Biochemist: Which surface of the target does this minibinder cover? The target is an adenine methyltransferase from Acidithiobacillus, or possibly one domain of it, and the binder has 63 residues.

Target sequence: MSGIGSMVSVHAPNPQPAQLTDALGGVRAACRASALGFDTVYRLLQGGGTIASYKKLAEAADFRVVITEGKSARWKTLHASKDMTWQTPPEVWQSVLSRLDIQQFDLDPCSPGDDQSSIPCADRYTLADDGLSRSWGDSGAVVWVNPPYGRALSLWIEKIIEETMVGVKVIALVPARTGTHWWHKALAGGGKPEFLRGRLRFVGQDGKIGNAAPFDSALIWWV

Starting binder: MALKVSKKDIVIPVPKTLKELDKEMEDDKEIFGDTGKFRKDIAEDRELYKEILKELKKRKKKR

Structural biologist: It covers an exposed strand and the neighbouring helices and loops. The binder's strand pairs with the target's around R64 to T68. Its first helix reaches the target loops around G49 and R151, and its second lies against the target's T40, R43, I51 and A52. All the structures and effects here come from computation, with none measured experimentally.

Biochemist: With the starting binder as our template, what does I10A do in its strand?

Structural biologist: Predicted affinity rises, and this mutant becomes the template. Alanine gives up isoleucine's contacts with target N14 and V65, but still touches P15, Y54 and F63 and keeps the backbone hydrogen bonds to R64 and V66. Binder I12 also gains contact with target I67, so the smaller side chain may let the strand settle more comfortably.

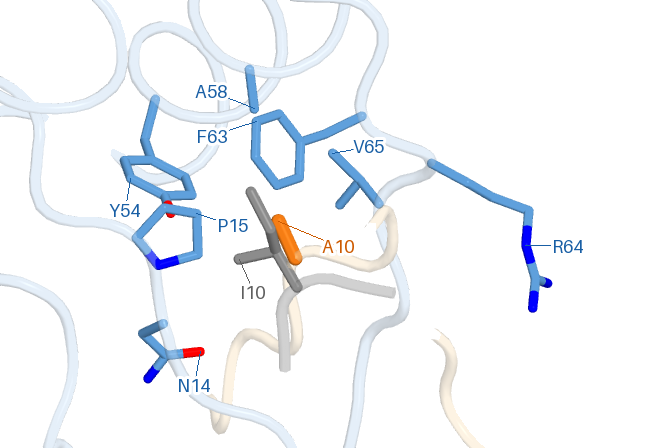
I10A beside target P15, Y54 and F63, with the old side chain in gray, the new one in orange and target residues in blue. Here and below, any dashes link polar atoms that lie close in one sampled model; a bond that most other predictions lack is treated as absent in the text.

Biochemist: What about G33Q, in the loop between the binder's helices?

Structural biologist: That swap is predicted to be harmful, so glycine stays. Either residue only grazes target R177. Binder V11 picks up contact with target T68, but binder D28 loses its hydrogen bond to the backbone of target G49. The turn may need glycine's flexibility to position the preceding helix.

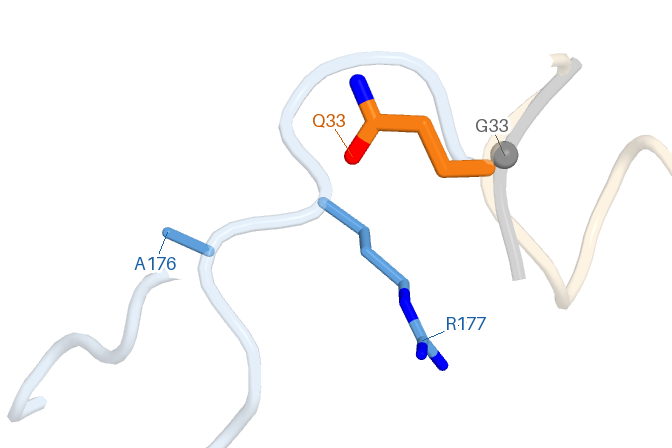
G33Q near target A176 and R177.

Biochemist: And F38L, in the second helix?

Structural biologist: It gives a predicted gain and joins I10A in the template. Leucine rests against target R43 as phenylalanine does, so the aromatic ring seems unnecessary. Binder P13 gains contact with target A73, though that distant change does not clearly explain the result.

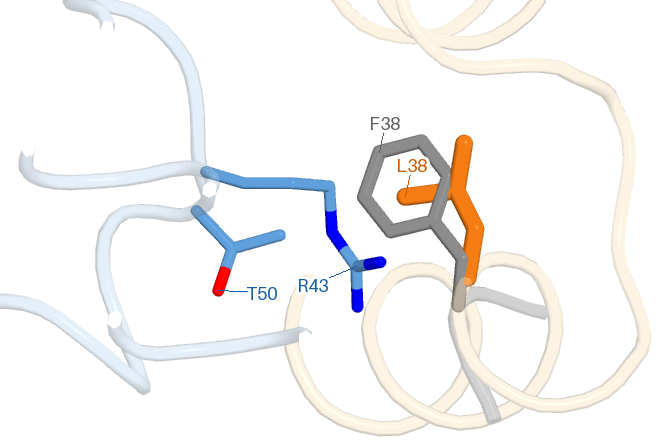
F38L with target R43 and T50.

Biochemist: One turn along that helix, how does D41N fare?

Structural biologist: Predicted affinity is lower. Aspartate sits against target T40, hydrogen-bonds to it and forms a salt bridge with R43. Asparagine has nearly the same shape and hydrogen-bonds to both, but it is neutral, which suggests that the charge matters.

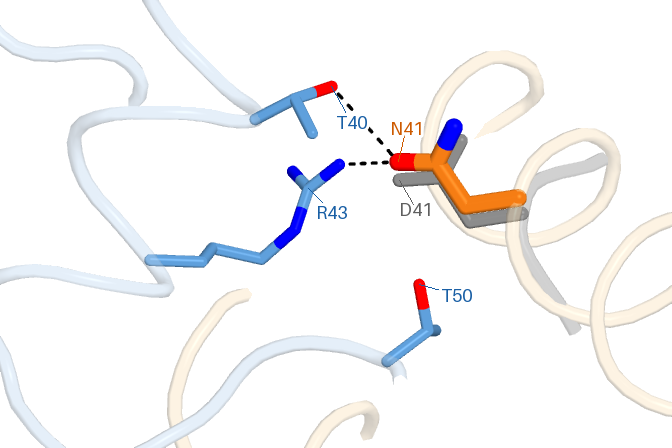
D41N with target T40, R43 and T50.

Biochemist: What happens with a hydrophobic residue there, D41L?

Structural biologist: This mutant is also inferior by the score, and the template keeps D41. Leucine touches target T40, T50 and S53 but gives up the hydrogen bond and the salt bridge. Binder D28 and G33 now engage target R43, while several packing contacts elsewhere disappear. Both swaps point to a preference for a carboxylate beside that arginine.

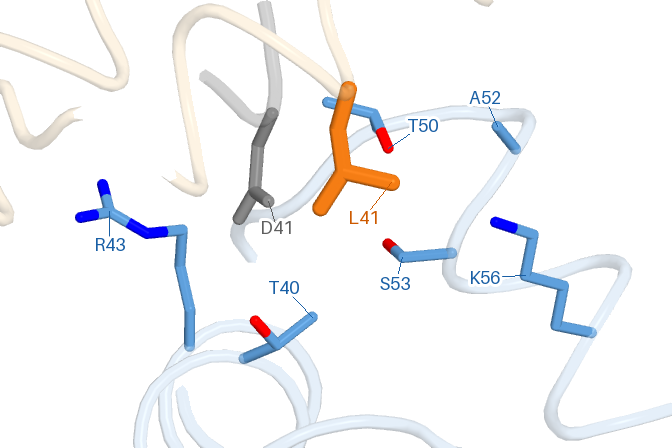
D41L among target T40, R43, T50 and S53.

Biochemist: Back in the binder's strand, what does V14Q do?

Structural biologist: Predicted affinity falls sharply, so valine stays. It nestles against target I51 and I67, and glutamine loses both contacts while keeping the backbone hydrogen bond to T68. Strand pairing alone is apparently not enough: those two isoleucines form a hydrophobic patch that a polar amide covers poorly.

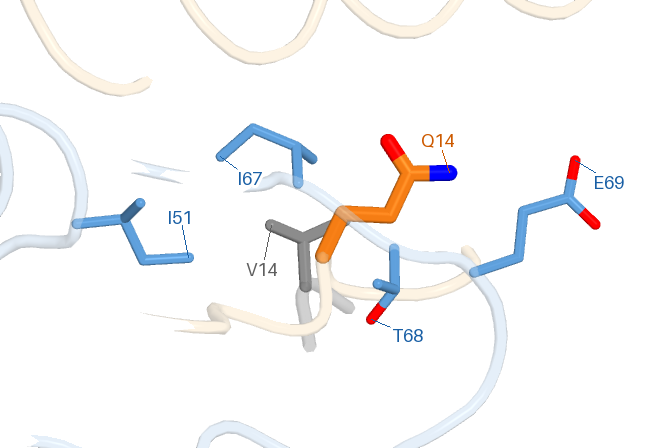
V14Q beside target I51, I67 and T68.

Biochemist: How about K60R, near the end of the second helix?

Structural biologist: Predicted affinity is about the same, and the template keeps lysine. Both side chains form a salt bridge with target E69, so either positive group seems to serve.

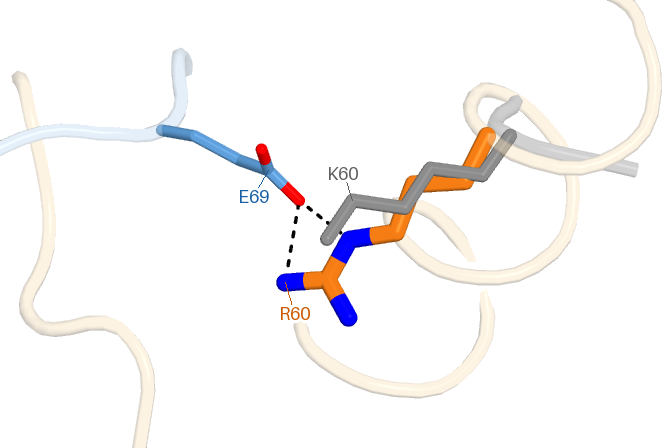
K60R opposite target E69.

Biochemist: And L3Y, near the binder's N terminus?

Structural biologist: It is predicted to be harmless, but brings no gain and is not carried forward. In the template, leucine touches target V66, whereas tyrosine finds no lasting partner. That contact probably contributes little.

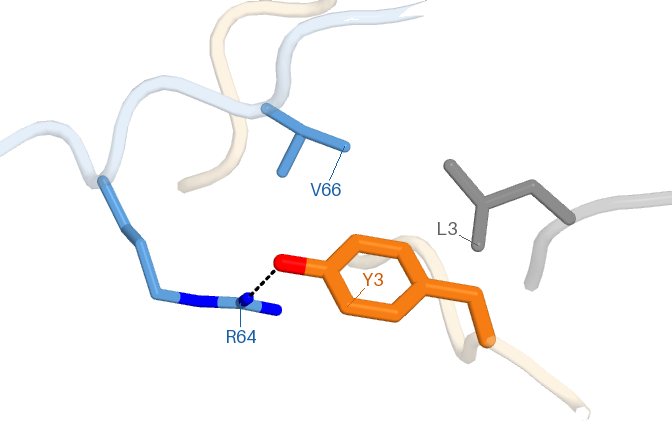
L3Y near target R64 and V66, with the old binder laid onto the new pose.

Biochemist: What does F32Q do at the end of the first helix?

Structural biologist: It brings a large predicted loss. Phenylalanine lies against target R43, Q46, G48 and G150, and its backbone hydrogen-bonds to R177. The mutant cannot be placed reliably on the target, so its contacts are unknown. A broad, flat ring plausibly covers this glycine-lined surface in a way that glutamine cannot.

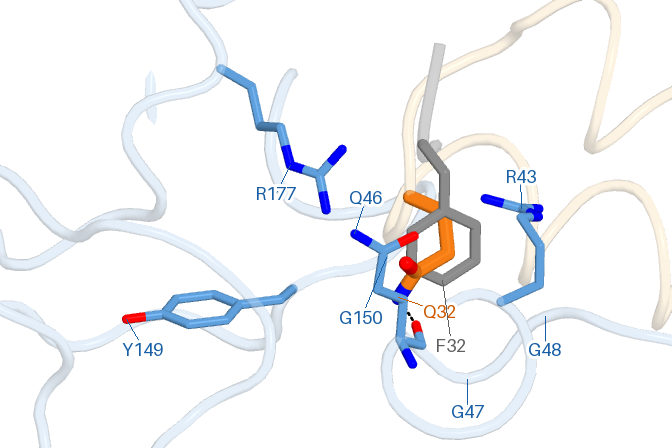
F32Q at the site formed by target R43, Q46, G48, G150 and R177.

Biochemist: And D45F, in the middle of the second helix?

Structural biologist: Predicted affinity is far lower, and aspartate stays. It fits against target T50 and I51 and hydrogen-bonds to the backbone of I51 and A52. These begin a helix, where exposed backbone NH groups generally welcome a carboxylate. Phenylalanine cannot make those bonds and may be too bulky, although the prediction gives no trustworthy arrangement for this mutant.

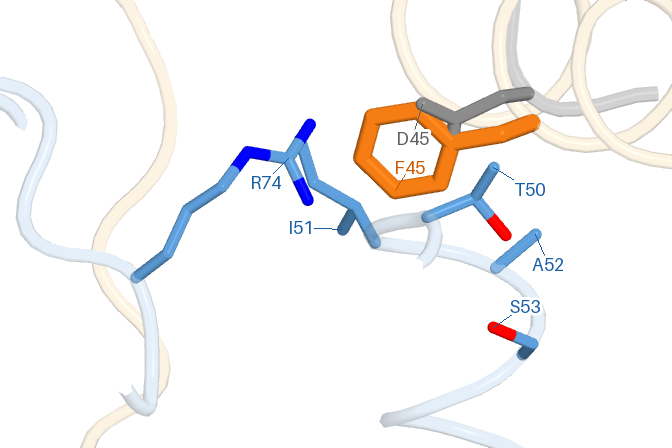
D45F near target T50, I51 and A52, with the mutant laid onto the template's pose.

Biochemist: Returning to binder position 32, what about F32D?

Structural biologist: That mutant is far inferior by the score, so F32 remains. Aspartate forms salt bridges with target R43 and R177, but the ring's contacts with Q46, G48 and G150 are gone. The binder's second helix also loses interactions with target D39, T40 and K56. Taken with F32Q, this suggests that the site needs nonpolar bulk, and that new charge pairs do not make up for losing it.

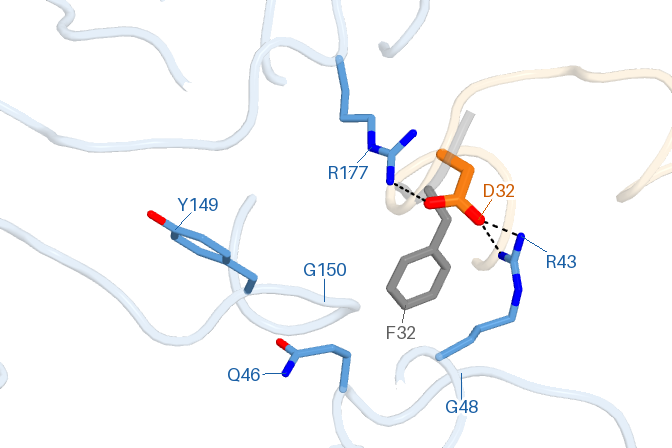
F32D with target R43, Q46, G48 and R177.

Biochemist: Binder position 10 now holds alanine. How does A10V compare?

Structural biologist: It is about level by the score, and the template keeps alanine. Valine preserves the strand pairing and restores the contacts with target N14 and V65, with some reshuffling elsewhere. Isoleucine makes those contacts too, yet ranks below alanine. The site may have room for a small side chain without rewarding extra bulk.

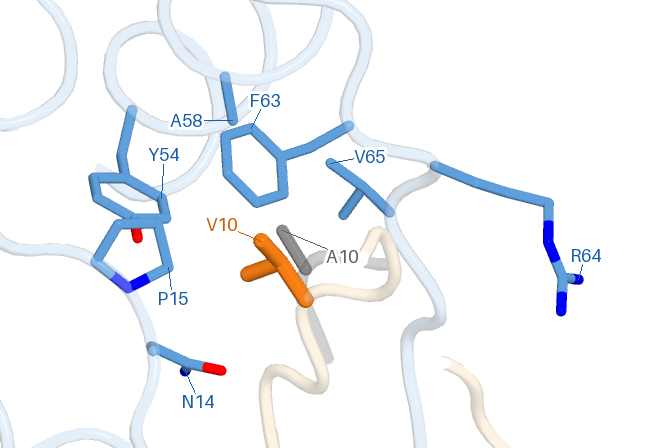
A10V among target N14, P15, Y54, F63 and V65.

Biochemist: What about its neighbour, with D9P?

Structural biologist: There is essentially no predicted change, so aspartate stays. It forms a salt bridge with target R64 and leans on V66, while proline only skims that area. Binder K7, however, gains a salt bridge with target D62 and contact with R64, which may offset the loss.

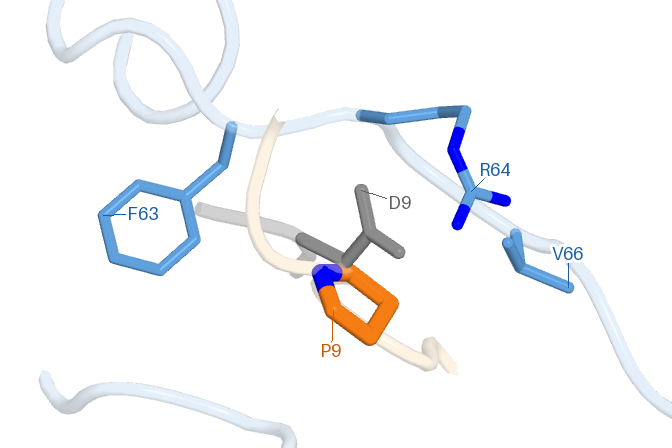
D9P beside target F63, R64 and V66.

Biochemist: What does the charge reversal D28K do in the first helix?

Structural biologist: Predicted affinity falls, and the swap is dropped. Aspartate hydrogen-bonds to the backbone of target G49 and forms a salt bridge with R151. Lysine merely rests on G48 and G49, and binder P13 and E30 lose contacts as well. The missing polar bonds and a positive charge near that arginine could both contribute.

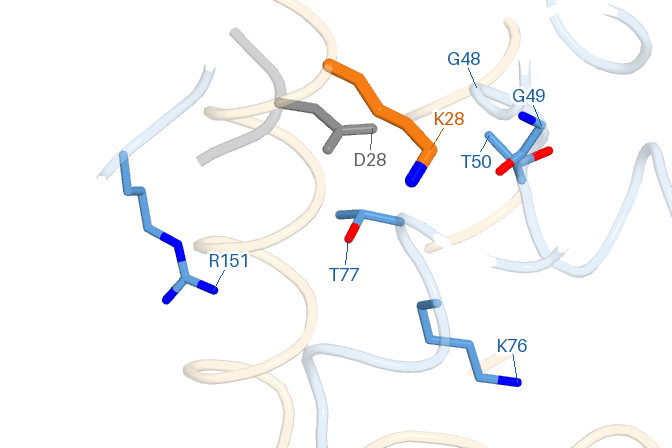
D28K with target G48, G49 and R151.

Biochemist: And M25H, in the same helix?

Structural biologist: It is predicted to be helpful and enters the template. Methionine lies against target T50, which histidine hardly reaches, and binder D28 loses its salt bridge with target R151. The contacts do not explain this gain.

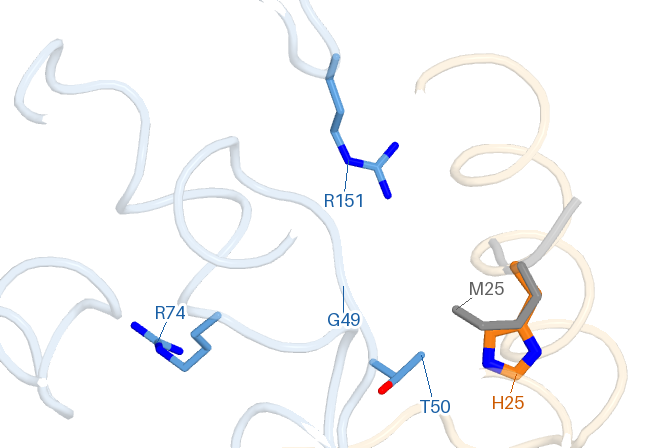
M25H near target G49, T50, R74 and R151.

Biochemist: Which design ranks highest overall?

Structural biologist: The I10A/F38L/M25H mutant. Its predicted affinity is far higher than the starting binder's, and its interface is modelled with confidence.

Its sequence: MALKVSKKDAVIPVPKTLKELDKEHEDDKEIFGDTGKLRKDIAEDRELYKEILKELKKRKKKR

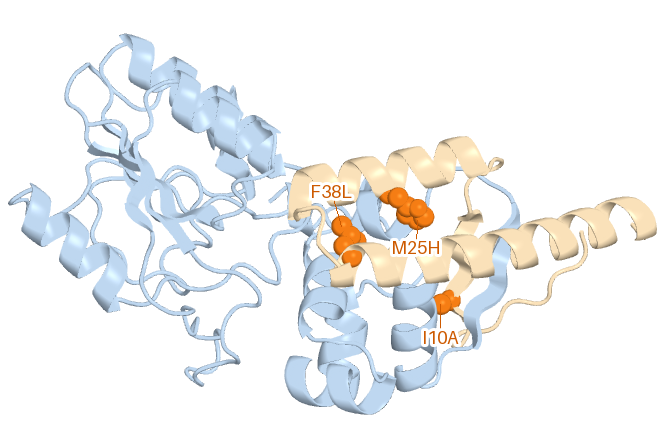
The whole complex, with the target in pale blue, the binder in pale orange and the side chains of I10A/F38L/M25H as orange spheres.

Biochemist: So what does this target want from a binder?

Structural biologist: The predictions favor a strand paired with the target's R64 to T68, carrying a small residue, alanine or valine, at binder position 10 and a hydrophobic one such as valine at 14, against target I51 and I67. On the helices, they favor phenylalanine at 32 over target G48 and its neighbours, aspartate at 45 for the backbone of target I51 and A52, and aspartate at 41 for target T40 and R43.

Around those anchors, the binder does better by the score with leucine at 38, histidine at 25, aspartate at 28 and glycine at 33, while positions 3, 9 and 60 tolerate the swaps tried. The predictions argue against removing the charge at 41 or reversing it at 28, and most strongly against polar replacements at 14 or 32 and a bulky hydrophobic residue at 45.